Interviewer: A leucine sits in a loop of the target, a Roadblock/LAMTOR2 domain-containing protein from Zetaproteobacteria, and the starting nanobody gathers its side chains around it.

The target sequence is MQQNTSIKLDIRLRSILEETCQQYGLRSLLLADHDGLPVCHAGEISHAGMAAIAPELIRVGNHAARLGEYDSITCIALILEDSHLMVLRDVEINGTPYVLALDTTSVPPRIKQVLNTLRDRIAEAMNAYS

The starting nanobody is EVQLVESGGGLVEAGGSLRLSCVASGLTSSIEMMAWFRQVPGQEREFVSHILVDVPFTYYADSVKGRFTISRDNAKNAMYLQMNELKPDDTAVYYCAALTYGRPEGGGYGFYWFWGQGTQVTVSS

A model of the two together, with the target as the first chain:
């Protein structure tokens, strides 16, 4: 662990990710930092490789949106073999960028609301226990 | 459990080069990523670079991009950091780190970090 996170924060973050997976039927969920290093996860499938590349993918996605005269992206979705869907989104908490990565078989209804709610719960936990 | 031993640090003049090595032992099959960090006394540890074990992917902090190259020898369970065009600001203790993914005895699936003891790099102006 690059920086010590309190035991209480680690427990709360894991709980938030696990609850979100259960609520929306996700196979796994990962929070990573801005260097692509995993912070917390739920589920049995490792996403270290996806966390590692996520900052590049999000940067390119936002660039592409700007070239298309849009403001920014909501997320990047990868439709993968064997009916997997990987969704990546940057989030910012107290000026620090993080990445959320989720693995699922179908896009949850109202994906933007799901991601925003998850970001807000993570932010609340970090503010309460940091 | 994974043990990491760094080597290759030393004193070098600005503009010079050094190559750091890190050898992993123990339960090395669980390693998914290896990384270099550095730390100046009184400051937080700073990310330098990481490399994935199973696919050819590397990533670098902006401050070292184009000057440092990370590589790995899977047969030797070794990771290297080639540091070129060294600057006084590169002076630090360099740490090897390994990220494992697994289910330790009595625990849930998770990411676990292991750290070496560090090797000193000093760049004189």
């Amino acid at each position: 662990m690059q920086q010590n996170t309190s035991i209480k924060l680690d427990i709360r973050l894991r709980s938030i990710l696990e609850e979100t997976c259960q609520q929306y039927g996700l196979r796994s969920l990962l929070l990573a930092d801005h260097d692509g290093l995993p912070v917390c996860h739920a589920g049995e499938i490792s996403h270290a490789g996806m966390a590692a590349i996520a900052p590049e993918l999000i940067r390119v996605g936002n660039h592409a949106a700007r070239l298309g005269e849009y403001d920014s992206i909501t997320c990047i979705a990868l439709i993968l073999e064997d009916s997997h869907l990987m969704v990546l989104r940057d989030v910012e908490i107290n000026g620090t960028p993080y990445v959320l990565a989720l693995d699922t078989t179908s896009v949850p209804p109202r994906i933007k609301q799901v991601l925003n709610t998850l970001r807000d719960r993570i932010a609340e936990a970090m503010n309460a226990y940091s | 459990e994974v043990q990491l031993v760094e080597s290759g640090g030393g004193l070098v003049e600005a503009g010079g080069s050094l190559r750091l090595s890190c050898v992993a032992s123990g339960l090395t099959s669980s390693i998914e990523m290896m990384a270099w960090f550095r730390q100046v006394p009184g400051q937080e540890r700073e990310f330098v670079s990481h490399i994935l074990v199973d696919v050819p992917f590397t990533y670098y902090a902006d401050s070292v991009k184009g000057r440092f190259t990370i590589s790995r020898d899977n047969a030797k369970n070794a990771m290297y950091l080639q540091m070129n065009e060294l600057k006084p600001d590169d002076t630090a203790v360099y740490y090897c780190a390994a990220l494992t993914y697994g289910r330790p005895e009595g625990g849930g699936y998770g990411f676990y970090w292991f750290w070496g003891q560090g090797t000193q790099v000093t760049v004189s102006s």

What surrounds that leucine?

Designer: Target Leu37 meets nanobody Met33, Phe37, Phe47, His50 and Trp113, numbered sequentially along each chain. The site extends onto a neighboring strand and helices. Every structure and binding outcome here is computed, with none measured.

Interviewer: The first design combines Phe57Tyr and Tyr112Phe. In CDR2, Phe57 rests against target Ala52 and Ile53, while Tyr112 in CDR3 has no lasting contact. What happens?

Designer: Predicted affinity rises, so this becomes the parent sequence, the baseline for further mutations. Tyr57 keeps the same partners and Phe112 still has no steady one. The contacts don't explain the gain, and neither mutation can be credited alone.

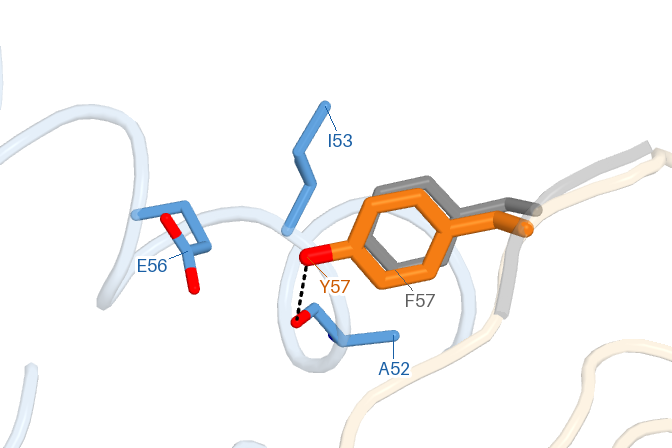
Phe57Tyr beside target Ala52, Ile53 and Glu56, with the old side chain gray, the new one orange and target residues blue. Throughout, dashed lines are the polar contacts of just the one model drawn; a bond that most other predictions lack is treated as absent in the text.

Interviewer: What about Gly108Pro in CDR3, where the glycine only grazes target Arg14?

Designer: Predicted affinity is essentially unchanged, and the parent stays. Proline restricts the backbone, but here it finds no consistent partner on the target.

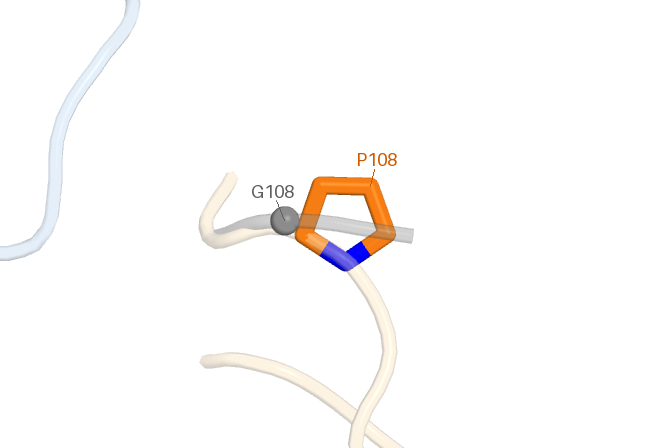
Gly108Pro, with no target residue close enough to be drawn.

Interviewer: Trp113, also in CDR3, lies against target Gln3 and Leu37. How does Trp113Asp fare?

Designer: It is a far poorer predicted binder. Asp113 makes no lasting contact, and the nanobody shifts. Its Phe112 moves onto target Leu37, but its Glu32 loses a hydrogen bond to target Ser46. A small charged group is probably a poor replacement for a broad ring covering a leucine.

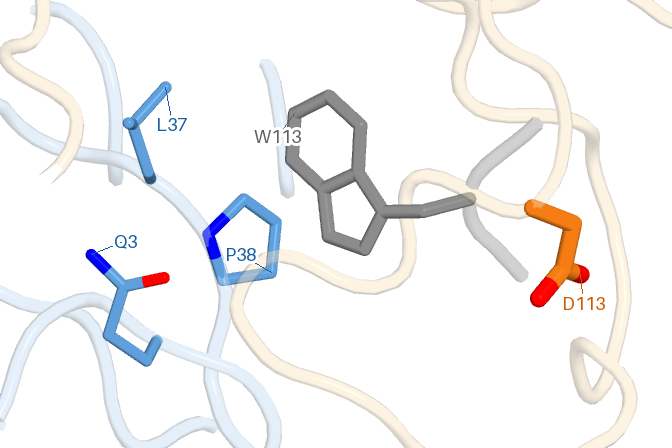
Trp113Asp with target Gln3, Leu37 and Pro38.

Interviewer: Glu32 in CDR1 makes that bond to target Ser46 and also touches Ala48. And Glu32Asp?

Designer: Predicted affinity falls. Asp32 retains both interactions, so the contacts offer no clear cause. Being one carbon shorter, it may reach the serine with less favorable geometry.

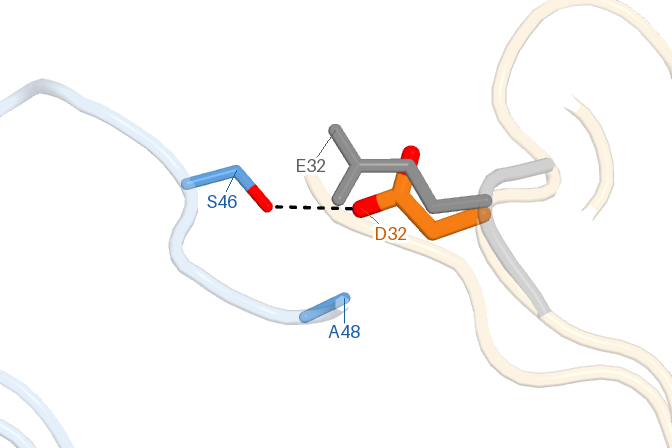
Glu32Asp with target Ser46 and Ala48.

Interviewer: Leu52 in CDR2 sits on target Gly49 and Ala52. What does Leu52His do?

Designer: It brings a steep fall in predicted affinity. His52 touches target Ala48 and Gly49 but leaves Ala52. CDR3 gains hydrogen bonds to the target backbone, while other contacts go, including nanobody Tyr59 against target Glu56. Glycine and alanine leave this helix face with little polar character, which likely suits leucine better than a polar ring.

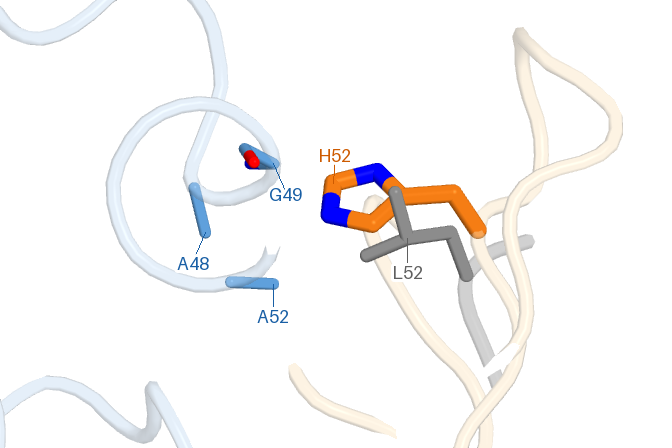
Leu52His with target Ala48, Gly49 and Ala52.

Interviewer: Take Tyr57Asn with Phe111Lys. Tyr57 covers target Ala52 and Ile53, and Phe111 in CDR3 meets target Pro38, His41 and Ala48.

Designer: The pair makes a much poorer predicted binder. Asn57 hardly reaches the helix. Lys111 contacts target Pro38 and Val39 and hydrogen bonds to the Pro38 backbone, while nanobody Glu32 loses its hold. Trading aromatic rings for polar groups plausibly costs packing, but the blame can't be divided.

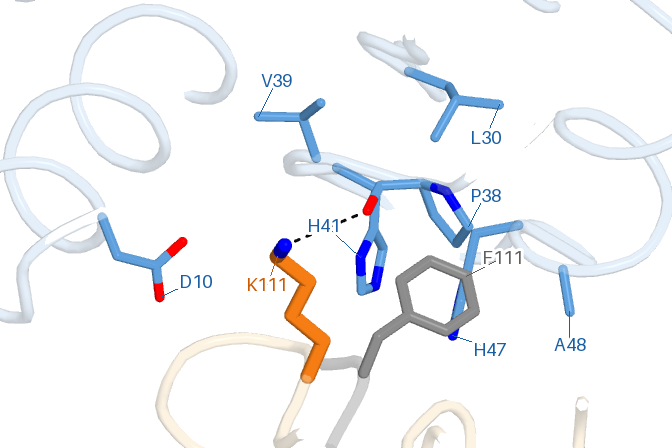
Phe111Lys with nearby target residues, including Pro38, Val39, His41 and Ala48.

Interviewer: And Tyr57Pro alone, replacing that same ring over target Ala52 and Ile53?

Designer: Predicted affinity falls sharply. Pro57 has no steady contact, and nanobody Tyr59 picks up target Ala52 while leaving Asp35. Proline probably lacks the reach to cover the helix, and it may distort CDR2 as well.

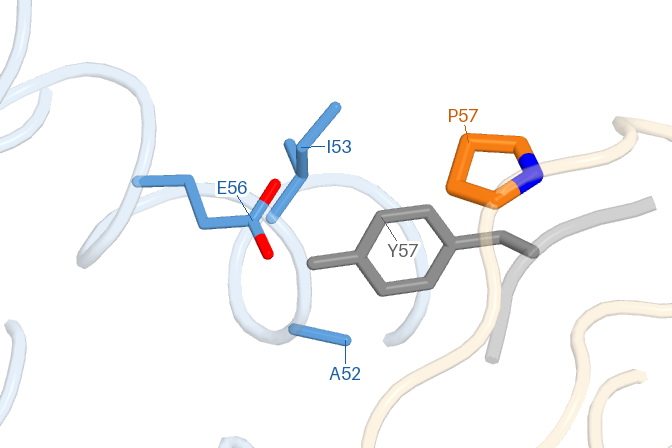
Tyr57Pro with target Ala52, Ile53 and Glu56.

Interviewer: What if Phe111Leu alone replaces the ring against target Pro38, His41 and Ala48?

Designer: Predicted affinity holds about level, and the parent is retained. Leu111 keeps Pro38 and His41 but gives up Ala48, and nanobody Met33 gains contact with target Pro38. A sizable hydrophobic side chain seems sufficient here, aromatic or otherwise.

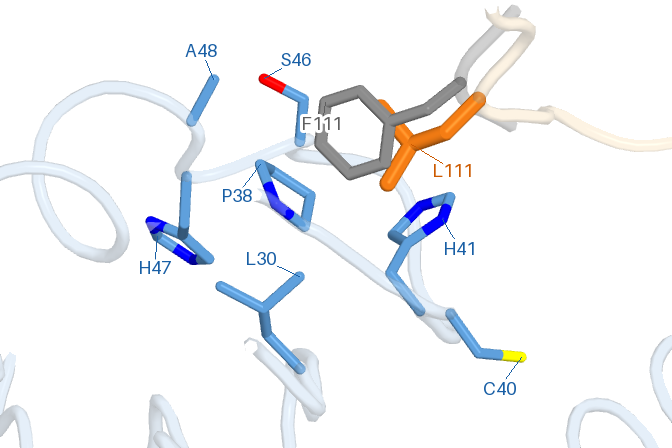
Phe111Leu with nearby target residues, including Pro38, His41 and Ala48.

Interviewer: Tyr59 in CDR2 spans target Asp35 and Glu56. How does Tyr59Leu compare?

Designer: That design is a far poorer predicted binder. Leu59 reaches only Asp35, and nanobody His50 loses contact with target Ala52. Tyrosine's length and polar tip likely suit the space between two acidic residues better than a shorter hydrocarbon does.

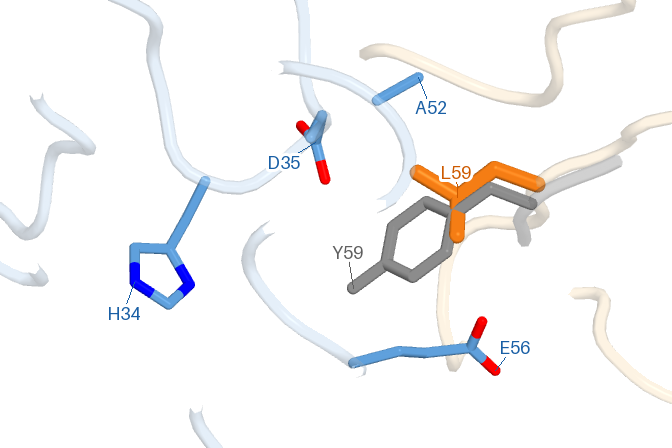
Tyr59Leu with target His34, Asp35, Ala52 and Glu56.

Interviewer: Consider Leu99Gln with Tyr101Thr in CDR3. Leu99 touches target Pro38. Tyr101 lies against target His41 and Ser46 and hydrogen bonds to the backbone of Glu44.

Designer: Together they cause a large fall in predicted affinity. Gln99 still meets Pro38, but Thr101 only brushes His41 and Ser46, and the hydrogen bond disappears. New contacts elsewhere in CDR3 don't compensate. Losing the tyrosine's reach is a plausible cause, although the glutamine may contribute.

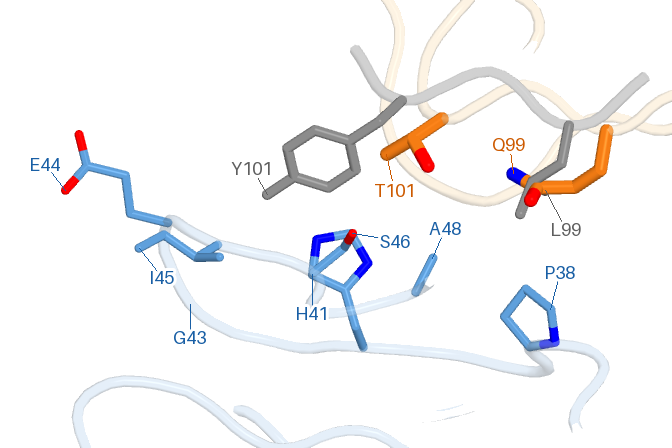
Tyr101Thr and Leu99Gln with nearby target residues, including Pro38, His41, Glu44 and Ser46.

Interviewer: His50 in CDR2 hydrogen bonds to the backbone of target Asp35 and touches Leu37 and Ala52. What comes of His50Val?

Designer: Predicted affinity falls a long way. The complex has no reliable modelled arrangement, so I can't describe new contacts. Valine's side chain cannot hydrogen bond, which suggests that the histidine helps fix the nanobody against this loop.

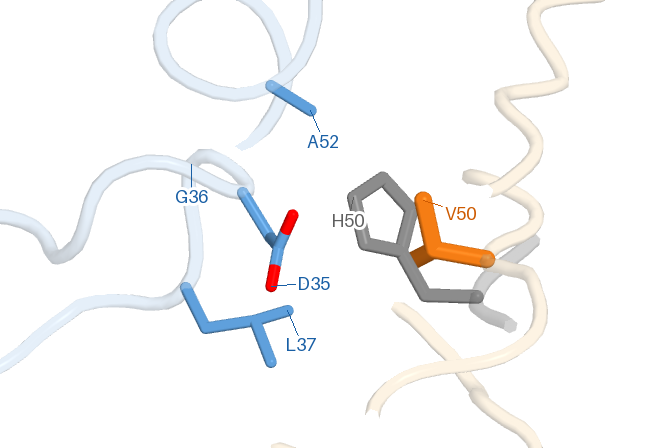
His50Val with target Asp35, Gly36, Leu37 and Ala52.

Interviewer: Now Val53Thr with Tyr109Ile. Val53 in CDR2 has no regular partner, and Tyr109 in CDR3 hydrogen bonds through its own backbone to target Arg14.

Designer: This is neither a better nor a poorer predicted binder, so the parent stands. Thr53 also stays clear of the target, and Ile109 preserves the bond, presumably because a backbone interaction needs no particular side chain.

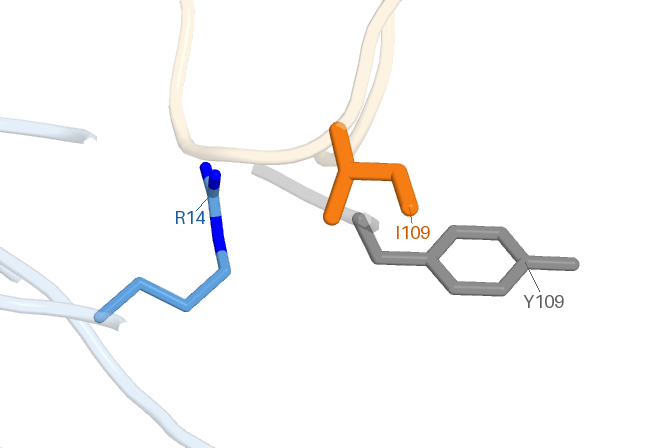
Tyr109Ile beside target Arg14, with the old binder laid onto the new pose.

Interviewer: What about Leu99Tyr by itself, where the leucine rests on target Pro38?

Designer: It is a better predicted binder and becomes the parent sequence. Tyr99 keeps Pro38, reaches target Ala48 and hydrogen bonds to target His41. The nanobody shifts: its Met33 gains Pro38 and Ala48, and its Phe111 leaves Pro38 and forms a backbone hydrogen bond to target Arg14. Tyrosine likely helps by combining a ring for the proline with a hydroxyl for the histidine, though the rearrangement may also matter.

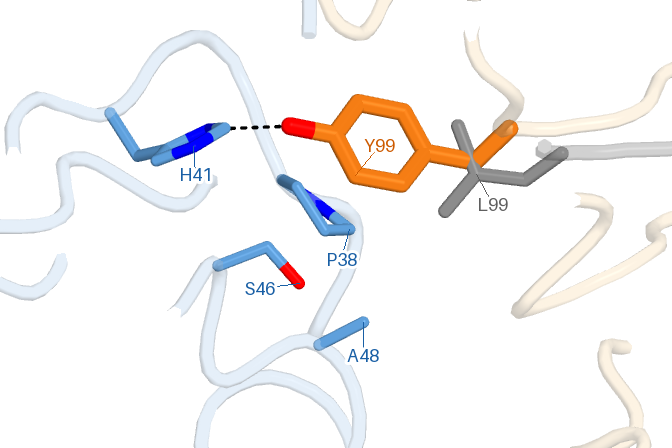
Leu99Tyr with target Pro38, His41, Ser46 and Ala48.

Interviewer: In this parent, Tyr57 covers target Ala52 and Ile53 and also hydrogen bonds to Glu56. What follows from Tyr57Gly?

Designer: A large fall in predicted affinity. Gly57 has no lasting contact, and nanobody Met33, His50 and Leu52 all lose target Ala52. Taken with the asparagine and proline designs, this suggests that a large ring here helps seat its neighbors against the helix.

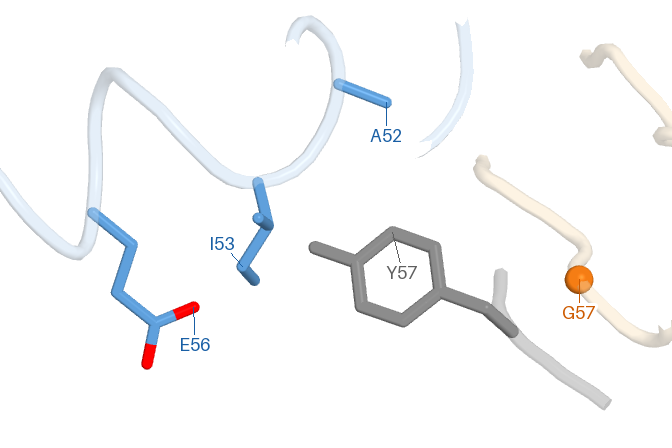
Tyr57Gly with target Ala52, Ile53 and Glu56.

Interviewer: Gly108 has no steady contact in the current parent. How does Gly108Pro fare in this setting?

Designer: Predicted affinity rises, and the mutation joins the parent sequence. Pro108 now rests on target Ile11, a hydrophobic partner for its ring. The same mutation is neutral in the earlier parent, so the shift accompanying Leu99Tyr probably brings that helix within reach.

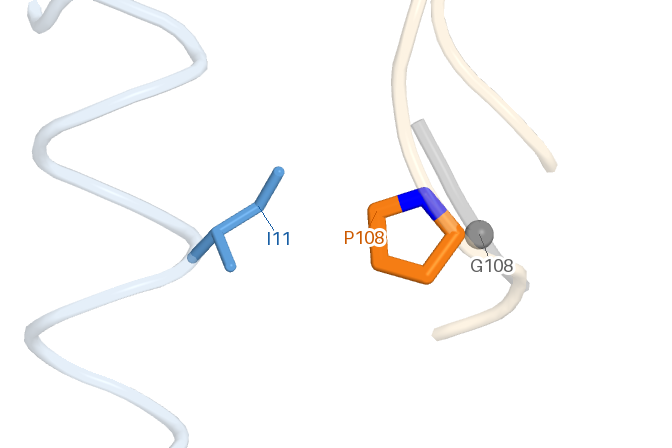
Gly108Pro beside target Ile11.

Interviewer: Nearby in CDR3, Glu105 just skims target Ile7. And Glu105Trp?

Designer: The result is a poorer predicted binder. Trp105 finds no stable partner, and nanobody Pro108 comes off target Ile11. The bulky ring may disturb the loop without adding any packing of its own.

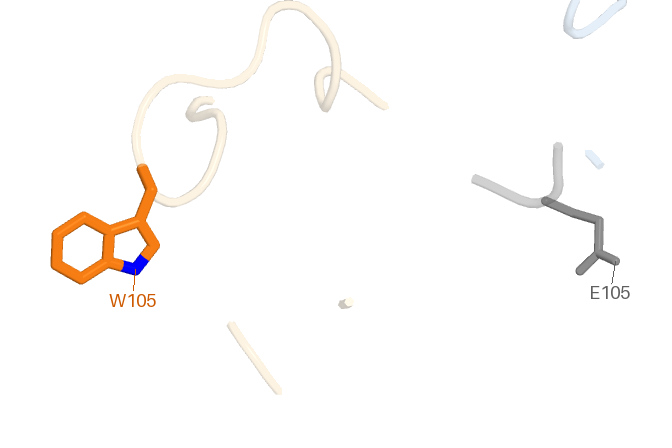
Glu105Trp, with the old binder laid onto the new pose and no target residue close enough to be drawn.

Interviewer: Tyr109 now lacks a consistent target contact. What does Tyr109Arg change?

Designer: Predicted affinity barely moves, and the parent is kept. Arg109 doesn't engage the target either, so its charge apparently has little to act on.

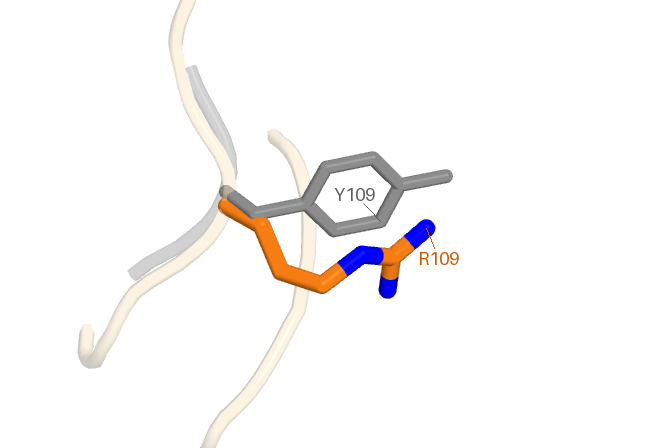
Tyr109Arg, with no target residue close enough to be drawn.

Interviewer: Asp54 in CDR2 has no steady partner either. What about Asp54Lys?

Designer: It is an equally good predicted binder, near enough, and the parent remains. Lys54 also stays off the target, which probably explains why reversing the charge is tolerated.

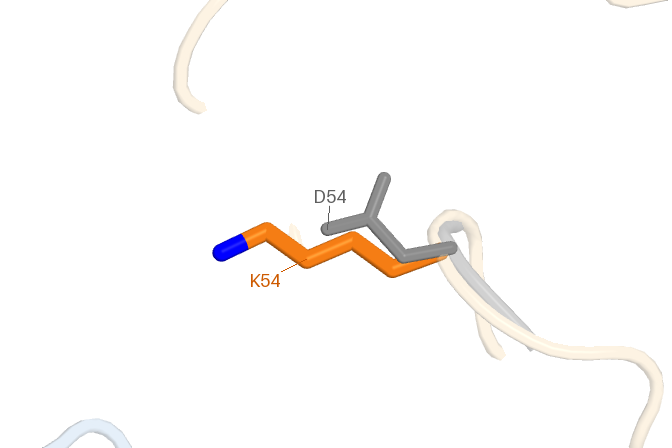
Asp54Lys, with no target residue close enough to be drawn.

Interviewer: Which design is best overall?

Designer: The one carrying Phe57Tyr, Leu99Tyr, Gly108Pro and Tyr112Phe. It is a far better predicted binder than the start, with a confidently modelled interface, in which Phe112 now lies against target Ile7, Asp10 and Arg14.

Its sequence is EVQLVESGGGLVEAGGSLRLSCVASGLTSSIEMMAWFRQVPGQEREFVSHILVDVPYTYYADSVKGRFTISRDNAKNAMYLQMNELKPDDTAVYYCAAYTYGRPEGGPYGFFWFWGQGTQVTVSS

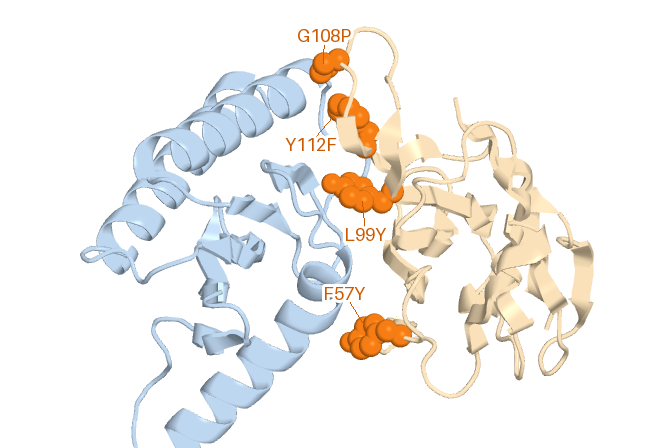
The whole final complex, with the target pale blue, the binder pale orange and the side chains that differ from the start as orange spheres.

Interviewer: So what does this target want from a binder?

Designer: The predictions favor enclosing the target's loop at Leu37, with nanobody Trp113 covering the leucine and His50 bonding to the Asp35 backbone. Along the target helix from Ala48 to Glu56, they favor hydrophobic Leu52 and large rings at nanobody positions 57 and 59, both tyrosine. Glutamate is preferred to aspartate at position 32, facing target Ser46.

In CDR3, they favor Tyr99 against target Pro38 and His41 and, with it in place, Pro108 against target Ile11. Keeping Tyr101 looks prudent, though its effect is never isolated. Position 111 accepts phenylalanine or leucine in the earlier parent, and positions 53, 54 and 109 tolerate the changes tried. The predictions argue against shrinking the rings at 50, 57, 59 and 113, putting polar or charged groups in place of Leu52 or Trp113, and adding tryptophan's bulk at 105.